The target is a DUF4738 domain-containing protein from Bacteroidaceae, possibly a single domain of it.

Target sequence: MSRRYLFAFMLVVGYLLSSCNETKNKINDKNTRDTISVDLSIKPGQVERKHKVIPFDSVNVDSIVGNYHVLYKTQDNGQVVTYPITDGKEKYTECYANGDVVLTINKDGKDILLNRKIQRDDFRAFIPEKEIVKYILSNFSIREVRDNEIAFDISFCIPDTDIYYPFEFIVSDNGSIKINEIIVEESDM

Starting nanobody, numbered sequentially along the chain: EVQLQASGGGLVQAGGSLRLSCAASGRTSSNGPMAWFRQAPGKEREFVTAINLRSGDTSYTDSVKGRFTISRDNAKNTVYLEMNSLKPEDTAVYYCATNRAVASSRYVPEEFYFYWGQGTQVTVSS

Predicted complex (target, then binder):
Amino acid sequence: MSRRYLFAFMLVVGYLLSSCNETKNKINDKNTRDTISVDLSIKPGQVERKHKVIPFDSVNVDSIVGNYHVLYKTQDNGQVVTYPITDGKEKYTECYANGDVVLTINKDGKDILLNRKIQRDDFRAFIPEKEIVKYILSNFSIREVRDNEIAFDISFCIPDTDIYYPFEFIVSDNGSIKINEIIVEESDM
Amino acid sequence: EVQLQASGGGLVQAGGSLRLSCAASGRTSSNGPMAWFRQAPGKEREFVTAINLRSGDTSYTDSVKGRFTISRDNAKNTVYLEMNSLKPEDTAVYYCATNRAVASSRYVPEEFYFYWGQGTQVTVSS
């Protein structure tokens, strides 16, 4: 199996994981929301679903890929993104919690990155200010190991839609970081 | 940084035809949605048609199906709206709009179009 086929396969999987179409699972992560005072006076279970904050689904990964030991955690970052929704005759606001990545990379016993925070607003060179405020972190995963570097997929999406921006996040062995926007091709359907 | 330029509007008699163009410049996307909306005087802006620039899939509001055709020329970063069998109720300012992000849906809610052209007037006389 060539690296080209693994690369293409991971892109297809990354695309599916990058989309926000599968937003049905809300999991209440206890109390990281206690301090968020977005207009949330509404009771749970009301017919009006205004101001409910859908929690961020955190993940933790501990993986060895080649000579790299990769640890990362995605976690609620305290941001809440709001969406005015018109659904037929109803208008309401949906609120989604956003998250950050915390990344540690070790290679051959040396820390290349240690607890490096990666956040949505680091991507302002690619997603203009008027757009970026409407996106949340949707995926972070290992893409592949290359010569003297390791690449990750990272993406941001508009929740409950299939609208997203996919990026490649590349960490060189010297700790330098490069970000490339991924071009999604028609044949990936 | 995306700029959209809508053109091709004008005055036409009922039953006539017009072709609108929406040319995109700046940082463009070949993977997202491009749509036409219209606004008649005193009315809310309404969806007319959209094309997904990646797949070529299209959607149309019911009142224009069979009369309007949206198409793309990705090499020119341009989307076209061929309007046939025009009716007085088609009179409106027509706006093109887009999002730079990737999408697979041919329909995207109006709230998620972040870049809008200035519009082009279509007037259909009876």
């Amino acid at each position: 199996m060539s690296r080209r086929y693994l690369f293409a396969f991971m892109l297809v999987v990354g695309y599916l994981l990058s989309s926000c179409n599968e937003t049905k699972n809300k999991i209440n992560d206890k109390n990281t929301r206690d301090t968020i005072s977005v207009d949330l006076s509404i009771k749970p279970g009301q017919v009006e679903r205004k101001h409910k904050v859908i929690p961020f689904d955190s993940v933790n990964v501990d993986s060895i890929v080649g000579n790299y030991h990769v640890l990362y955690k995605t976690q609620d970052n305290g941001q809440v993104v709001t969406y005015p929704i018109t659904d037929g005759k109803e208008k309401y606001t949906e609120c989604y919690a956003n998250g950050d990545v915390v990344l540690t990379i070790n290679k051959d016993g040396k820390d290349i990155l240690l607890n490096r925070k990666i956040q949505r607003d680091d991507f302002r060179a690619f997603i203009p200010e008027k757009e970026i405020v409407k996106y949340i972190l949707s995926n972070f995963s290992i893409r592949e190991v290359r010569d003297n570097e390791i690449a990750f997929d990272i993406s941001f999406c508009i929740p409950d839609t299939d609208i997203y921006y996919p990026f490649e996040f590349i960490v060189s062995d010297n700790g330098s970081i490069k970000i490339n926007e991924i071009i999604v091709e028609e044949s990936d359907m | 940084e995306v700029q959209l330029q809508a053109s091709g509007g004008g005055l036409v008699q009922a039953g006539g035809s017009l072709r609108l163009s929406c040319a995109a410049s700046g940082r463009t996307s070949s993977n997202g949605p491009m749509a036409w909306f219209r606004q008649a005087p005193g009315k809310e802006r309404e969806f007319v048609t959209a094309i997904n620039l990646r797949s070529g899939d299209t959607s149309y509001t019911d009142s224009v199906k069979g009369r309007f055709t949206i198409s793309r020329d990705n090499a020119k970063n341009t989307v076209y709206l061929e309007m046939n069998s025009l009716k007085p109720e088609d009179t409106a300012v027509y706006y093109c709009a887009t999002n730079r992000a990737v999408a697979s849906s041919r329909y995207v809610p109006e709230e998620f179009y972040f870049y809008w052209g200035q519009g082009t007037q279509v007037t259909v006389s009876s």

Every structure here is computed, and each verdict on binding is a prediction drawn from a modeled interface rather than a measurement.

## Round 1: Positions 114 and 115

We begin in the nanobody's CDR3 loop with Phe114→Tyr and Tyr115→Val. The variant is predicted to bind worse than the starting design, our reference.

Originally, Phe114 rests against the target's Glu131, Lys134 and Ile158, while Tyr115 lies along Lys130 and Glu131, hydrogen-bonding to the latter. The variant cannot be placed reliably. Valine lacks tyrosine's reach and hydroxyl, a plausible cost, though either replacement could be responsible.

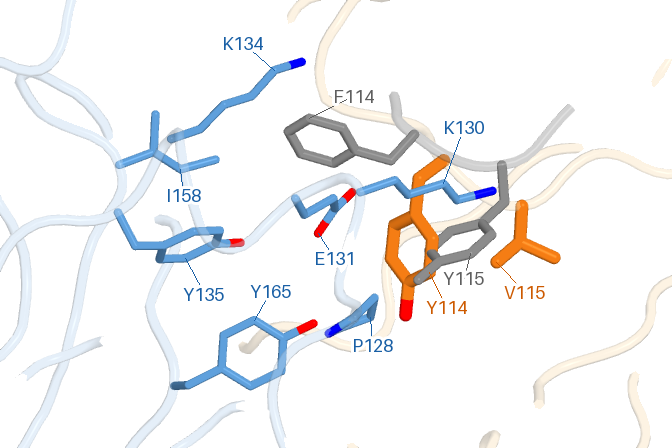
Phe114→Tyr and Tyr115→Val near the target's Lys130, Glu131 and Lys134, with old side chains gray, new ones orange and target residues blue. Only one of the repeated predictions is pictured each time, with dashes for its possible hydrogen bonds; the text counts only contacts that most of the models share.

## Round 2: Positions 101 and 103

Next come Ala101→Gly and Ala103→Leu, also in CDR3. By the model, this nanobody is less likely to bind.

In the reference, Ala101 touches the target's Tyr135 and Tyr165, and Ala103 meets Ile163. Again no trustworthy pose emerges. Leucine may crowd a close fit, but we cannot separate its effect from glycine's, so both alanines stay.

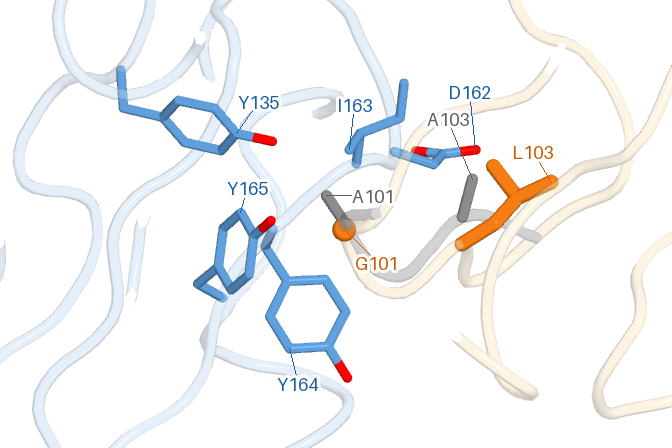
Ala101→Gly and Ala103→Leu beside the target's Tyr135, Ile163 and Tyr165.

## Round 3: Positions 31 and 55

We pair Asn31→Arg in CDR1 with Ser55→Thr in CDR2. Together they are expected to enhance affinity.

Asn31 hydrogen-bonds to the backbone of the target's Val184, whereas the longer, positive arginine forms a salt bridge with Glu181. Ser55 only grazes the target's Glu186, while threonine, with its extra methyl, settles against Met189. These gains apparently outweigh losing the binder's Arg100 salt bridge to Glu131 and its Ser104 hydrogen bond to Tyr15. Both replacements enter the reference.

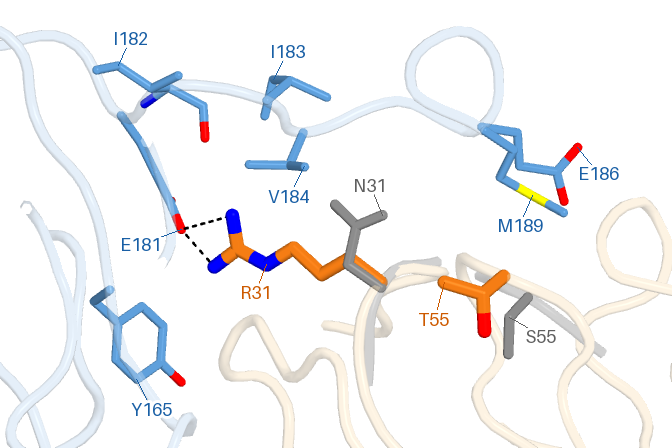
Asn31→Arg and Ser55→Thr with the target's Glu181, Val184, Glu186 and Met189.

## Round 4: Positions 105 and 114

With Ser105→Tyr and Phe114→Leu in CDR3, the nanobody is predicted to bind far worse.

Ser105 uses both backbone and side chain to hydrogen-bond to the target's Asp162, and Phe114 covers Glu131, Lys134 and Ile158. The variant has no dependable pose. A bulky ring may not fit where serine does, and leucine offers less surface than phenylalanine. Either could matter, and we keep neither.

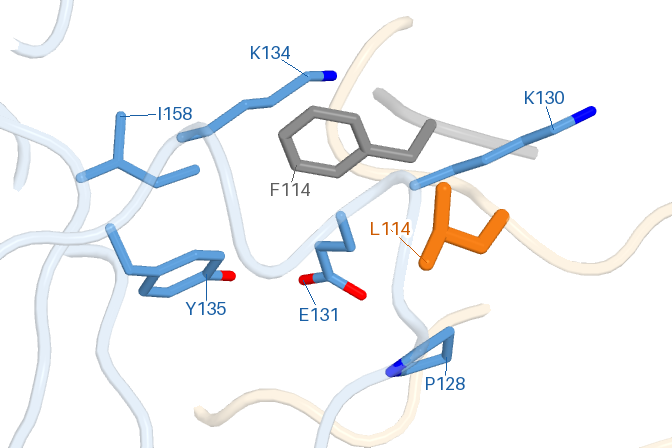
Phe114→Leu among the target's Glu131, Lys134 and Ile158.

## Round 5: Positions 53 and 112

Now take Leu53→Val in CDR2 and Phe112→Tyr in CDR3. Predicted binding is about the same.

Leu53 merely brushes the target's Glu186, so little is lost when valine makes no lasting contact. Tyr112 preserves phenylalanine's contacts with the target's Tyr83 and Ile158 but loses Ile163, and the binder's Arg72 loses a salt bridge to Glu186. An added hydroxyl seems tolerable at 112, but the reference stands.

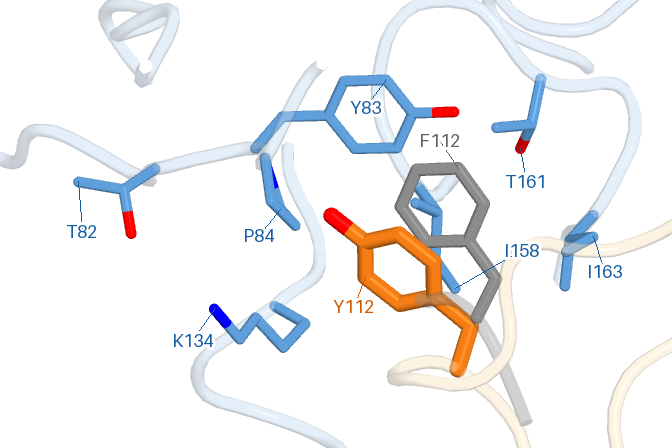
Phe112→Tyr next to the target's Tyr83, Ile158 and Ile163.

## Round 6: Positions 27 and 101

Here the replacements are Arg27→Leu in CDR1 and Ala101→Tyr in CDR3. The model finds the variant about as likely to bind as the reference.

Leucine gives up arginine's hydrogen bond to the backbone of the target's Ala125. Tyr101 keeps the target's Tyr165 but trades Tyr135 and Tyr164 for Ile163. The pose shifts: the binder's Ser29 reaches Ile183, its Arg100 pairs with Glu181, and its Tyr115 stops resting against Glu131. Gains and losses seem to cancel, and neither replacement is retained.

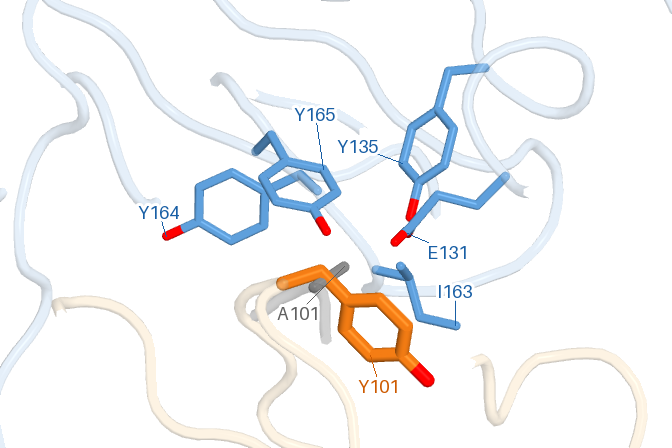
Ala101→Tyr with the target's Tyr135, Ile163, Tyr164 and Tyr165.

## Round 7: Position 100

This round makes a single CDR3 replacement, Arg100→Ser. It is predicted to bind better.

Arginine hydrogen-bonds to the backbone of the target's Phe126 and leans on Pro128. Serine instead hydrogen-bonds to Glu131 and Tyr165. A short hydroxyl side chain appears to suit these partners better than a long charged one, even though the glutamate might seem to invite arginine. Ser100 joins the reference.

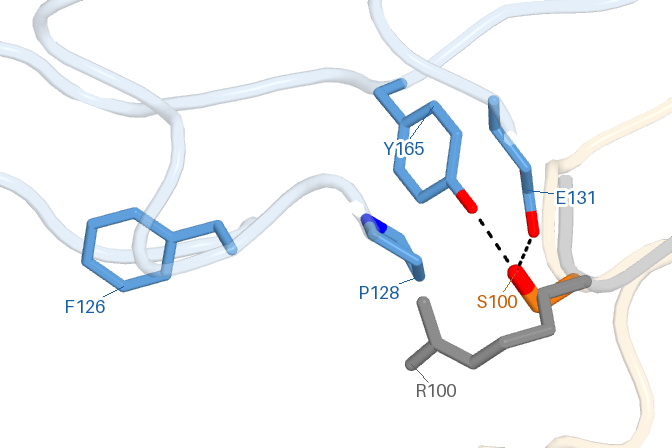
Arg100→Ser amid the target's Phe126, Pro128, Glu131 and Tyr165.

## Round 8: Positions 107 and 112

Staying in CDR3, we try Tyr107→Phe and Phe112→Ile. The pair is expected to reduce affinity.

Neither residue at 107 holds a stable contact. Ile112 touches the target's Tyr83 and Ile158, as phenylalanine does, and adds Ile163. Elsewhere, the binder's Pro33 and Arg54 gain contact with Ile163 and Glu185 respectively, while its Ala103 loses Ile163. These contacts do not readily explain the decline, though the missing ring at 112 may contribute. The reference is unchanged.

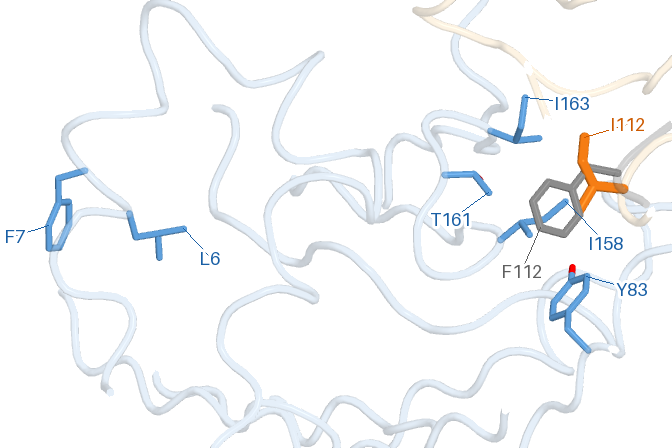
Phe112→Ile facing the target's Tyr83, Ile158 and Ile163.

## Round 9: Positions 31 and 100

What about Arg31→Asn with Ser100→Thr? This combination is less likely to bind, according to the model.

Threonine preserves serine's hydrogen bonds to the target's Glu131 and Tyr165. Asparagine, however, forfeits the salt bridge to Glu181 and only skims Val184. The binder's Arg27, Ala101 and Tyr115 pick up contacts, evidently without compensating. Losing Arg31 is the likelier cause, although this pair cannot prove it, and we discard both replacements.

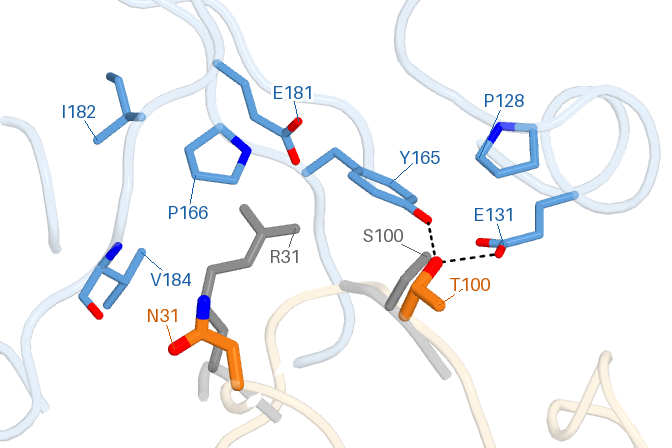
Ser100→Thr and Arg31→Asn with the target's Glu131, Tyr165, Glu181 and Val184.

## Round 10: Positions 54 and 107

We combine Arg54→Leu in CDR2 with Tyr107→Ser in CDR3. The model rates the result more likely to bind.

Arg54 touches the target's Val184 and makes a backbone hydrogen bond with Ser187. Leucine loses that bond but nestles against Val184, Glu185, Glu186 and Met189. Although this stretch is acidic, valine, methionine and the glutamates' carbon stems offer nonpolar surface, which may explain the gain. Position 107 still has no persistent contact, while the binder's Ser104 gains a hydrogen bond to Asp162. Both replacements carry forward.

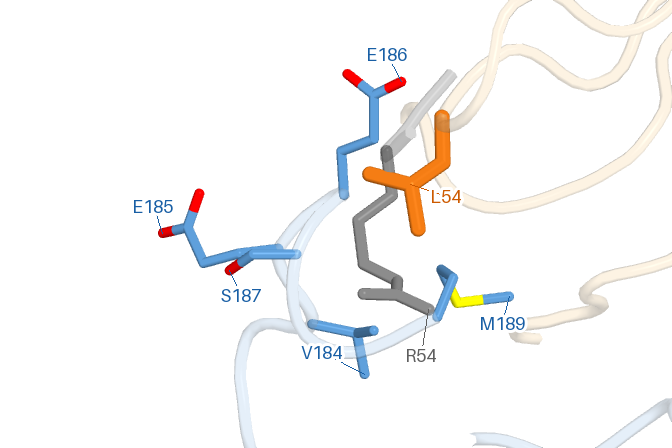
Arg54→Leu along the target's Val184, Glu185, Glu186 and Met189.

## Round 11: Positions 100 and 101

Now Ser100→Thr comes with Ala101→Gly. These replacements are expected to enhance affinity.

Threonine keeps the side-chain hydrogen bonds to the target's Glu131 and Tyr165, adds bonds from its backbone to both, and presses against Pro128 and Glu131. Glycine exchanges alanine's contact with Tyr165 for glancing ones, and the binder's Val102 loses the target's Pro166. Perhaps glycine's flexibility lets threonine seat more closely.

The reference takes both. Each appeared earlier in an unfavorable pair, so a pair's result need not describe its members.

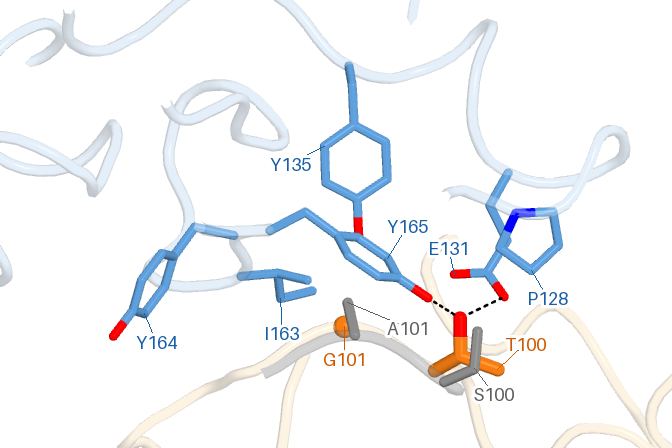
Ser100→Thr and Ala101→Gly near the target's Pro128, Glu131 and Tyr165.

## Round 12: Positions 31 and 54

Arg31→Asn and Leu54→Arg restore the starting residues at these positions. Binding is predicted to be worse.

Arg31 has no sustained contact in the current reference, and asparagine only brushes the target's Val184. The clearer difference is at 54, where arginine keeps the target's Val184 and Glu185 but loses Glu186 and Met189. That points toward leucine's value, without isolating it. The reference holds.

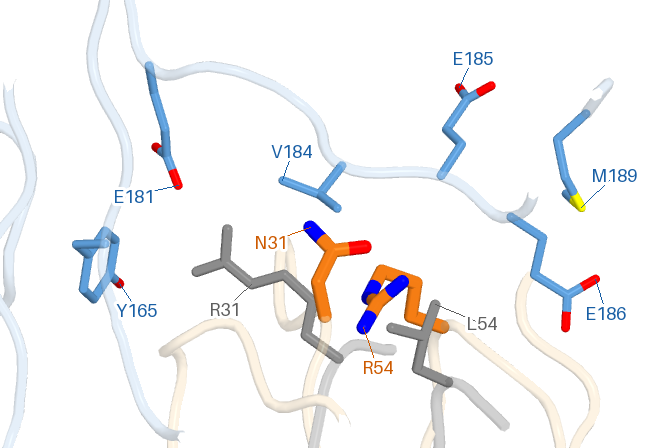
Leu54→Arg and Arg31→Asn with the target's Glu181, Val184, Glu186 and Met189.

## Round 13: Position 54

On its own, Leu54→Ser is expected to reduce affinity.

Serine retains only the target's Met189, giving up Val184, Glu185 and Glu186. This time we can assign the effect to position 54. Taken with the arginine variants, it suggests that the site favors a nonpolar side chain large enough to span the patch. Leucine stays.

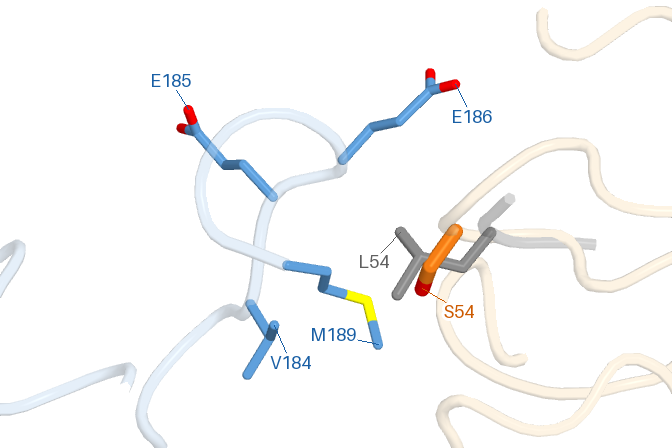
Leu54→Ser beside the target's Val184, Glu185, Glu186 and Met189.

## Round 14: Positions 112 and 114

Back in CDR3, we make Phe112→Leu and Phe114→Gly. By the model, the nanobody becomes less likely to bind.

Leu112 still meets the target's Tyr83 and Ile158 but misses Thr161 and Ile163. Phe114 lies across the target's Lys130, Glu131, Lys134 and Ile158, whereas glycine scarcely reaches the lysines. Less buried surface probably accounts for the decline, in unknown shares. We keep both rings.

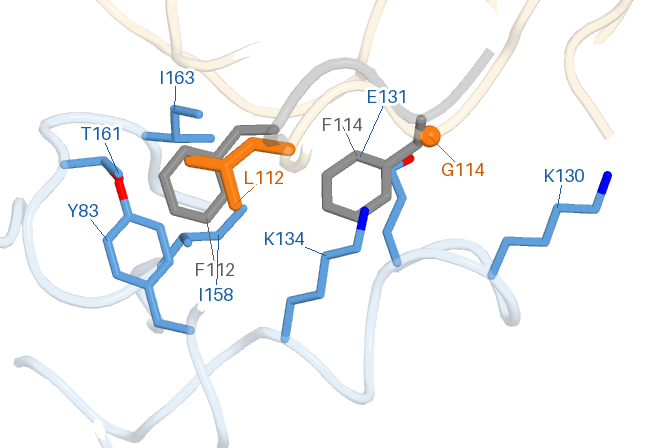
Phe112→Leu and Phe114→Gly with the target's Tyr83, Lys130, Lys134 and Ile158.

## Round 15: Positions 27 and 104

We pair Arg27→Leu in CDR1 with Ser104→His in CDR3. Expected affinity is essentially unchanged.

Leucine cannot reproduce arginine's hydrogen bonds to the backbone of the target's Ala125 and Phe126. Histidine keeps the backbone bond to the target's Asp162 but swaps serine's side-chain partners, Tyr15 and Asp162, for Tyr164. That new bond may offset the losses, and the reference remains.

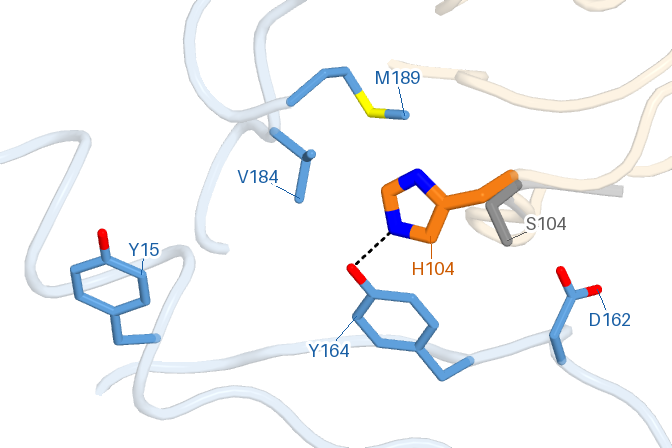
Ser104→His near the target's Tyr15, Asp162 and Tyr164.

## What the predictions favor

The best design comes from round 11 and carries Asn31→Arg, Arg54→Leu, Ser55→Thr, Arg100→Thr, Ala101→Gly and Tyr107→Ser. It is predicted to bind far better than the start, with a confidently modeled interface.

Final sequence: EVQLQASGGGLVQAGGSLRLSCAASGRTSSRGPMAWFRQAPGKEREFVTAINLLTGDTSYTDSVKGRFTISRDNAKNTVYLEMNSLKPEDTAVYYCATNTGVASSRSVPEEFYFYWGQGTQVTVSS

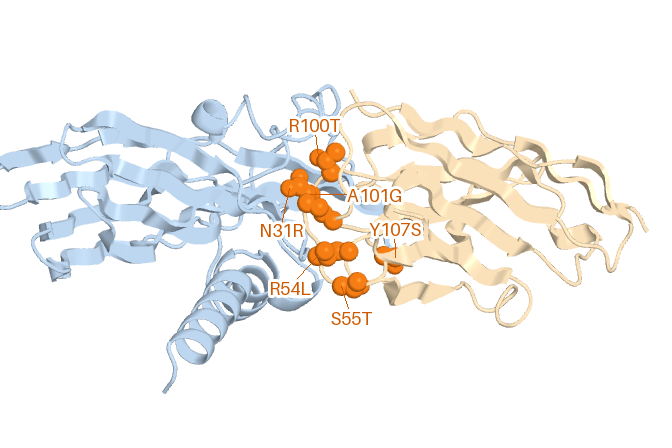
The final complex, with the target pale blue, the binder pale orange and side chains that differ from the start as orange spheres.

CDR3 carries most of the interface. The predictions favor a small hydroxyl side chain at 100, facing the target's Glu131 and Tyr165, with threonine beside Gly101 the best pairing tried. The binder's Val102 through Ser105 follow the target's Asp162 to Tyr164, combining hydrogen bonds with compact side chains.

Aromatic rings are favored at 112, 114 and 115, covering the target's Tyr83, Ile158, Ile163 and the Lys130 to Lys134 region, though that evidence comes from paired replacements. In CDR2, nonpolar leucine at 54 suits the target's Val184 to Met189 stretch, with Thr55 alongside. Arg31 is worth retaining tentatively, since its salt bridge does not persist.

The predictions argue against arginine at 100, serine or arginine at 54, and giving up the CDR3 rings, and they counsel caution with bulk at 103 or 105. Even beside this target's acidic residues, close fit and short hydrogen-bonding side chains appear to count for more than positive charge alone.